Engineer: The target is a CRP-like cAMP-binding protein from Saccharopolyspora. Its sequence is: MALPLPDGGYRTFRDHLSADEWHDLLRVGARVDFEPGGALLEEGDDGDHVLVLLSGACQIVGARLDQGRALLAVRWAGDVIGEQADLDQQPRSASAYALSKCSARLLRGTEFAAFIRRRRLDRQLTRYVSAKLRSNSSMVAELAGLSVKSKVAWLLCRLAAADEVDRFVQLSQRELADLLGMSRTSVAASLSDFRALGLLRTESHGVQVLKIDALRAEINPPEHM

The starting design is a 63-residue minibinder: MDEIFKKYNGPNSQFRYTPEQLEVLKKVEEALDKLDEKSDEEGLELLKSLIKAMRENGIPGPA

Where does it sit?

Analyst: On a largely helical site, where the target's nonpolar Leu87, Val129 and Leu133 lie alongside Asp88, Arg123 and Arg127. Every structure and binding effect here is computed, not measured, with outcomes reflecting how favorable the predicted interface looks.

Engineer: Taking the start as our working design, is the Y8R/N12D variant a downgrade?

Analyst: No, it is predicted to be a lateral move. In binder helix 1, Tyr8 only grazes the target, whereas Arg8 hydrogen-bonds to target Ser137. In the following loop, Asp12 loses Asn12's hydrogen bonds to target Leu146 and Lys151. Gain and loss may cancel.

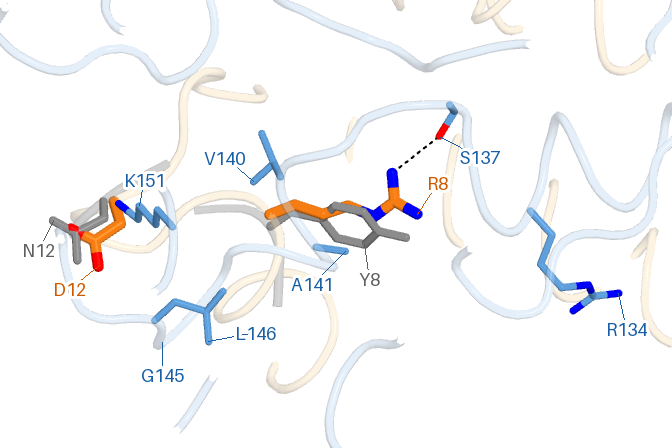
Y8R/N12D, with old side chains gray, new ones orange and target residues blue, including Ser137, Leu146 and Lys151. Here and below, any dashes link polar atoms that lie close in one sampled model; some don't hold up in repeat predictions, and the text doesn't count them.

Engineer: Would K7F/D36G outcompete the working design?

Analyst: No, it is expected to lose. Binder Phe7 rests against target Ala141 as lysine does, but Gly36 in helix 2 gives up Asp36's salt bridge to target Arg127. That loss, plus glycine's tendency to loosen helices, may outweigh a new bridge from binder Glu29 to target Arg134, though neither mutation is isolated.

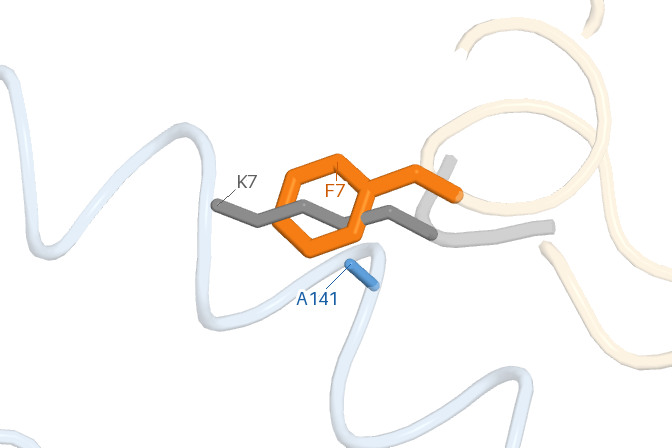
K7F beside target Ala141.

Engineer: Does Y8F/N12D improve affinity?

Analyst: No, predicted affinity is steady. Binder Phe8 settles against target Ser137, while Asp12 again lacks the asparagine's hydrogen bonds, suggesting that the design can manage without them.

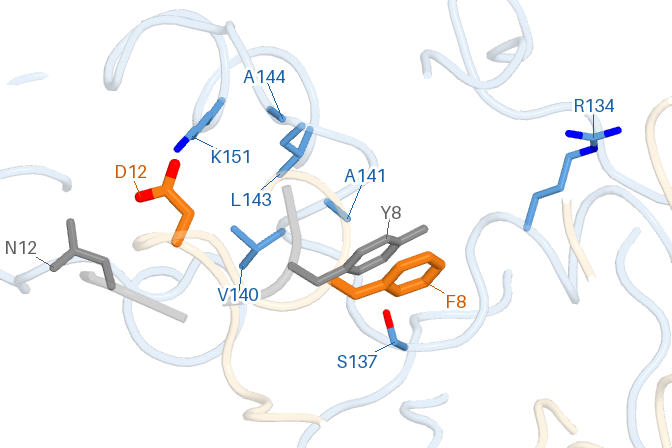
Y8F/N12D with target Ser137, Val140 and Lys151.

Engineer: What happens to affinity with K7R/A63G?

Analyst: It holds steady in the prediction. Binder Arg7 keeps the contact with target Ala141. At the binder's C-terminus, Ala63 touches target Ile60 and hydrogen-bonds through its backbone to target Lys132, while Gly63 only skims that area. The terminal methyl group seems dispensable.

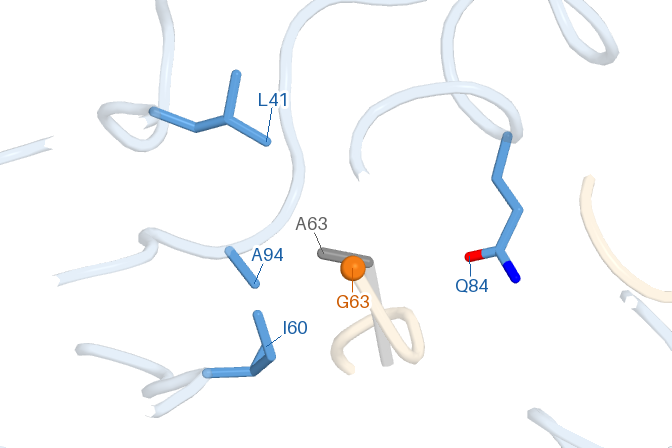
A63G with target Leu41, Ile60, Gln84 and Ala94.

Engineer: Should D36E be considered a downgrade?

Analyst: No, it is modelled as a sideways step. The longer binder Glu36 keeps the salt bridge to target Arg127 and also reaches Arg123, while binder Leu47 and Pro62 lose some packing. Either acid appears to suit this positively charged patch.

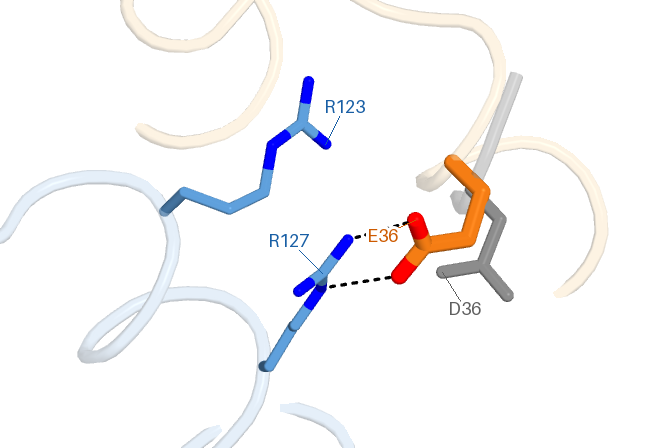
D36E with target Arg123 and Arg127.

Engineer: Would D36P/L47D beat the working design for the target?

Analyst: No, it is predicted to lose. No reliable binding pose emerges, so the new contacts are unknown. Proline removes binder Asp36's charge and may distort helix 2. In helix 3, aspartate puts a charge where binder Leu47 lies against target Thr126, Val129 and Ser130. Either could be responsible.

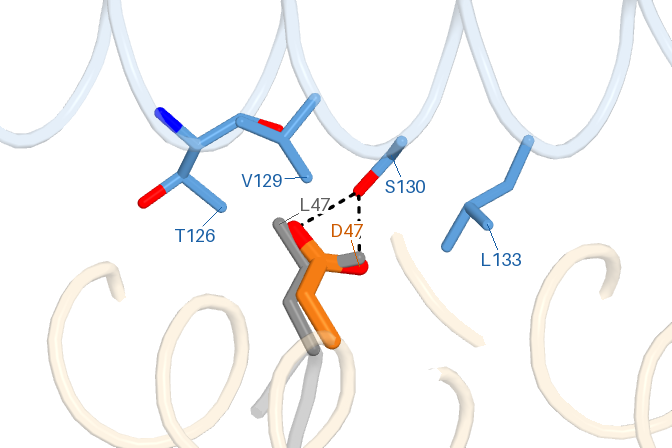
L47D with target Thr126, Val129, Ser130 and Leu133.

Engineer: Does Y8Q/R55K strengthen binding?

Analyst: No, computed affinity is about the same. Binder Gln8 makes no lasting contact. In helix 3, Lys55 retains Arg55's salt bridge to target Asp88 but loses its contact with Gln90 and its hydrogen bond to the Pro91 backbone. New packing of binder Ile51 against target Leu133 may compensate.

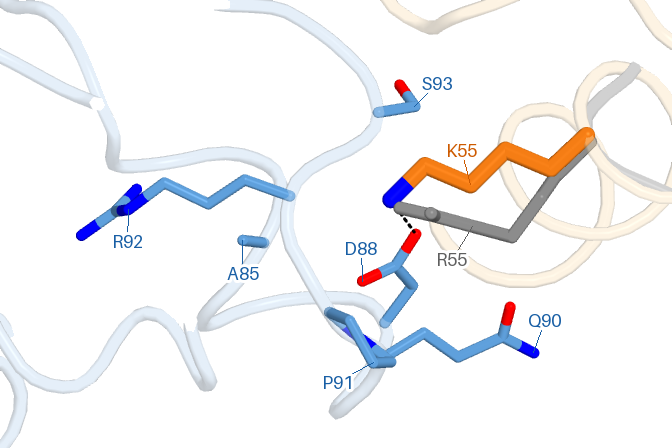
R55K with target Asp88, Gln90, Pro91 and Ser93.

Engineer: What does Y8F/F15Y do to affinity?

Analyst: Predicted affinity holds. Binder Phe8 has no stable contact this time. In the loop, Tyr15 keeps Phe15's contacts with target Ala70 and Val140 but loses Leu72, so the shared aromatic ring may preserve enough packing. The working design is still the starting sequence.

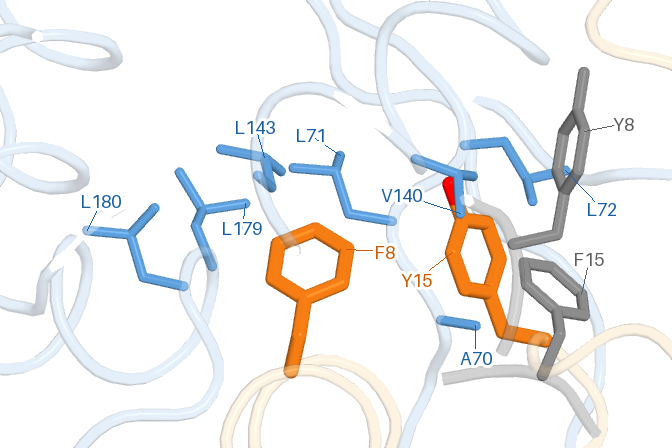
Y8F/F15Y, with the old binder overlaid on the new pose, near target Ala70, Leu72 and Val140.

Engineer: Is I51L/R55H a downgrade?

Analyst: No, it is a predicted upgrade and becomes the working design. In binder helix 3, Ile51 contacts target Gln84 and Asp88; Leu51, branching farther from the backbone, also reaches Leu87 and Leu133. Binder His55 gives up the salt bridge to target Asp88 but keeps the Gln90 contact and the bond to Pro91's backbone. Fuller hydrophobic packing is a plausible cause, although the mutations come together and neither can take sole credit.

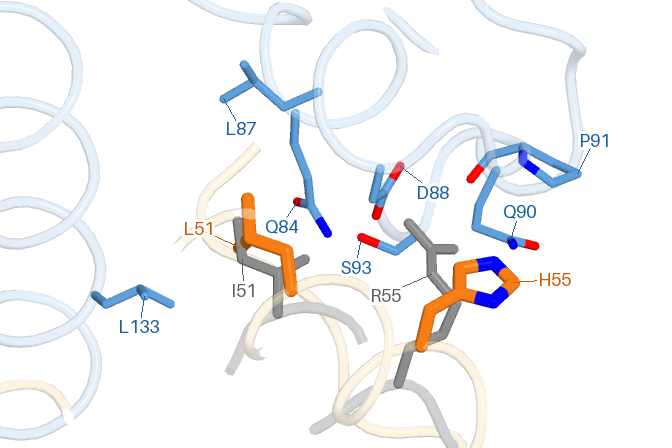
I51L/R55H with target Gln84, Leu87, Asp88, Gln90, Pro91 and Leu133.

Engineer: Would L51R/P62H outcompete that design?

Analyst: No, it is expected to lose by a wide margin. Of binder Leu51's target partners, Arg51 keeps only Gln84. In the binder's tail, His62 touches target Leu133 and Asn136 but loses Pro62's backbone hydrogen bond to target Arg75 and its packing against Gln84 and Lys132. A charge beside the target's leucines, a less rigid tail, or both could explain it.

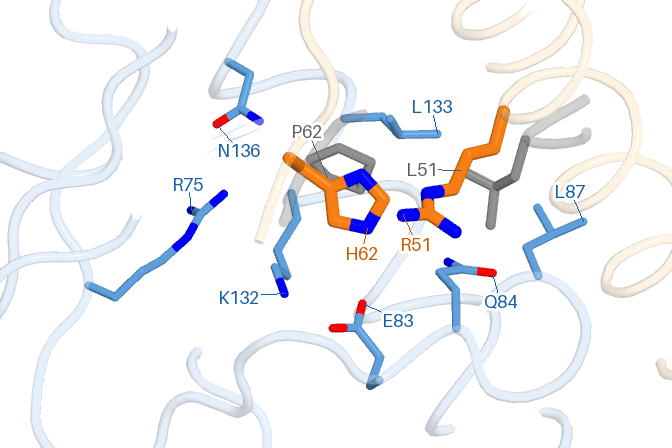
L51R/P62H with target Arg75, Gln84, Leu87, Leu133 and Asn136.

Engineer: Does L47F improve affinity?

Analyst: No, predicted affinity drops sharply. Binder Phe47 keeps target Thr126 but trades Val129 for Ser130. Meanwhile binder Leu35, Leu44 and Leu51 lose contact with target Thr126, Asp122 and Leu133, respectively. The ring is probably too bulky here and pushes its neighbors off the target helix.

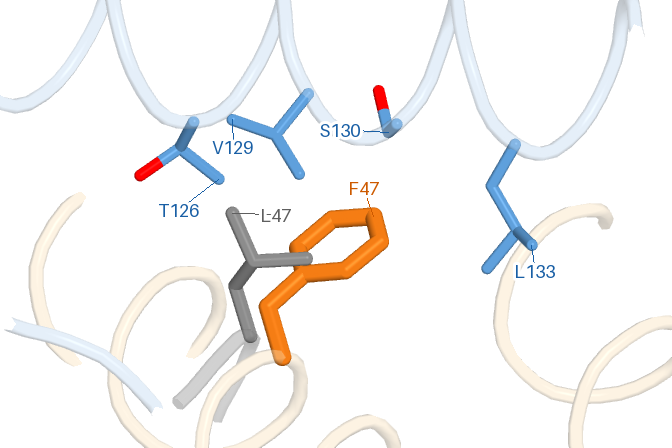
L47F with target Thr126, Val129, Ser130 and Leu133.

Engineer: What happens when L35I is introduced?

Analyst: Predicted affinity rises, and the mutation joins the working design. In binder helix 2, Ile35 lies against target Thr126 just as leucine does. However, the backbones of binder Asp36 and Lys38 now hydrogen-bond to target Arg123, and binder Ser13 meets target Ala144. The different branching may reposition the end of helix 2 favorably.

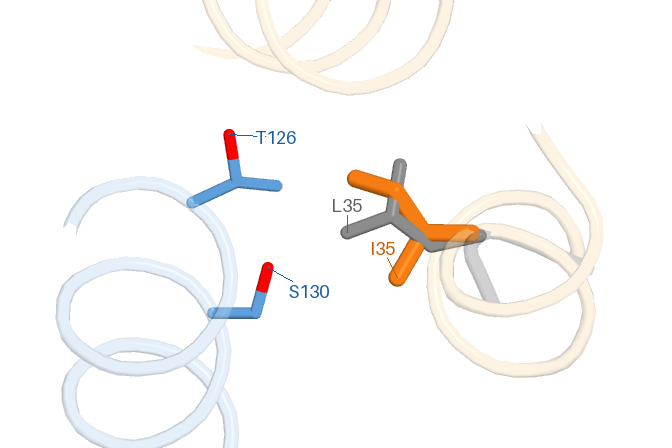
L35I with target Thr126 and Ser130.

Engineer: Should K52R count as a downgrade?

Analyst: No, it is a lateral move by prediction and is not kept. Either side chain at this helix 3 position only brushes target Asp88 and Gln90. A new backbone hydrogen bond from binder Gly58 to target Arg64 brings no evident benefit.

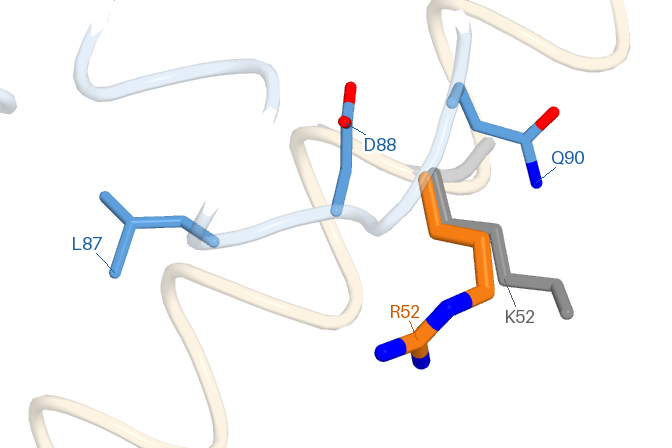
K52R with target Leu87, Asp88 and Gln90.

Engineer: Would G10A/L47V outcompete the working design?

Analyst: Plausibly not; they are modelled as evenly matched, so the working design stays. Binder loop position 10 grazes target Ala144 either way. The smaller Val47 loses target Thr126 but holds Val129, while binder Leu44 gains target Leu125 and binder Leu51 gains Val129. Neighbors seem able to make up for a smaller aliphatic side chain.

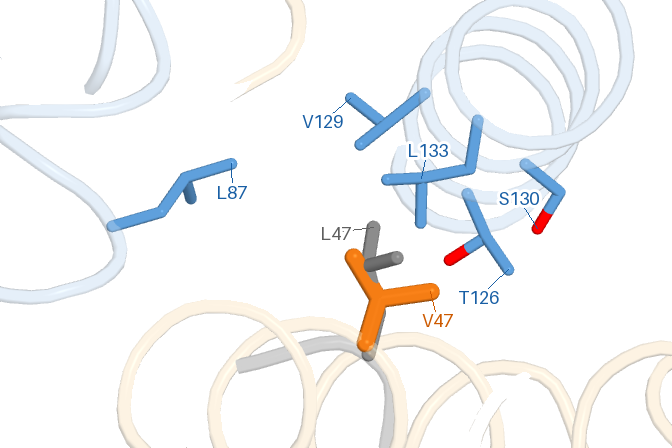
L47V with target Thr126, Val129 and Leu133.

Engineer: Does G10A/K34S improve affinity?

Analyst: Yes, predicted affinity improves, and both mutations are kept. The contacts do not readily explain why. Binder Ala10 still only grazes target Ala144, and position 34 in helix 2 has no stable contact before or after. Binder Leu44 gains target Leu125, but Tyr8 and Asn12 on the binder lose hydrogen bonds. Neither mutation appears alone, so the credit is unresolved.

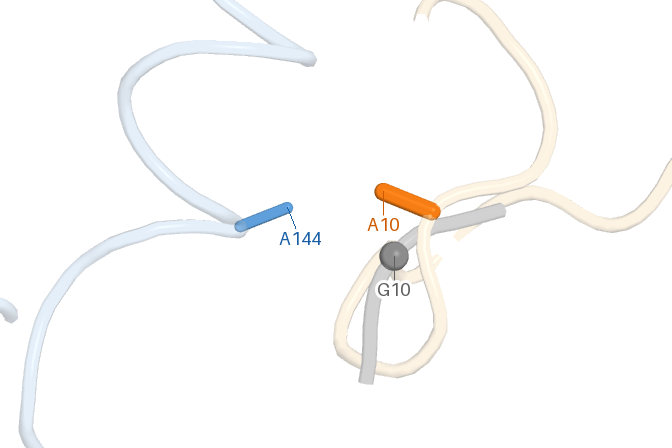
G10A beside target Ala144.

Engineer: Which design is best overall?

Analyst: The one carrying G10A/K34S/L35I/I51L/R55H. It is predicted to bind far better than the start, with a confidently modelled interface. Its sequence is: MDEIFKKYNAPNSQFRYTPEQLEVLKKVEEALDSIDEKSDEEGLELLKSLLKAMHENGIPGPA

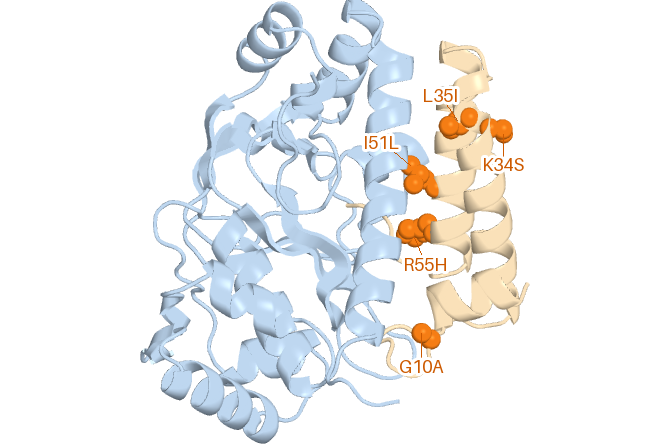
The final complex, with the target pale blue, the binder pale orange and side chains that differ from the start as orange spheres.

Engineer: What does this target want from a binder?

Analyst: The predictions favor medium-sized aliphatic side chains at the center: binder Leu51 against target Leu87 and Leu133, leucine or valine at 47 against target Val129, and Ile35 against target Thr126. Binder Leu32, Leu44 and Met54 extend that nonpolar face.

Around it, they favor an acid at binder position 36, facing target Arg123 and Arg127, with binder Asp40 also pairing with Arg123. An aromatic ring at binder position 15 covers target Ala70 and Val140, binder His55 bonds to the backbone of target Pro91, and binder Pro62 links the tail to target Arg75. Binder positions 8, 12, 52 and 63 look tolerant of the substitutions tried.

The clearest thing to avoid is a bulky ring at binder position 47. Charges at 47 or 51, glycine or proline at 36, and replacing Pro62 also look risky, although those predictions come only from paired mutations.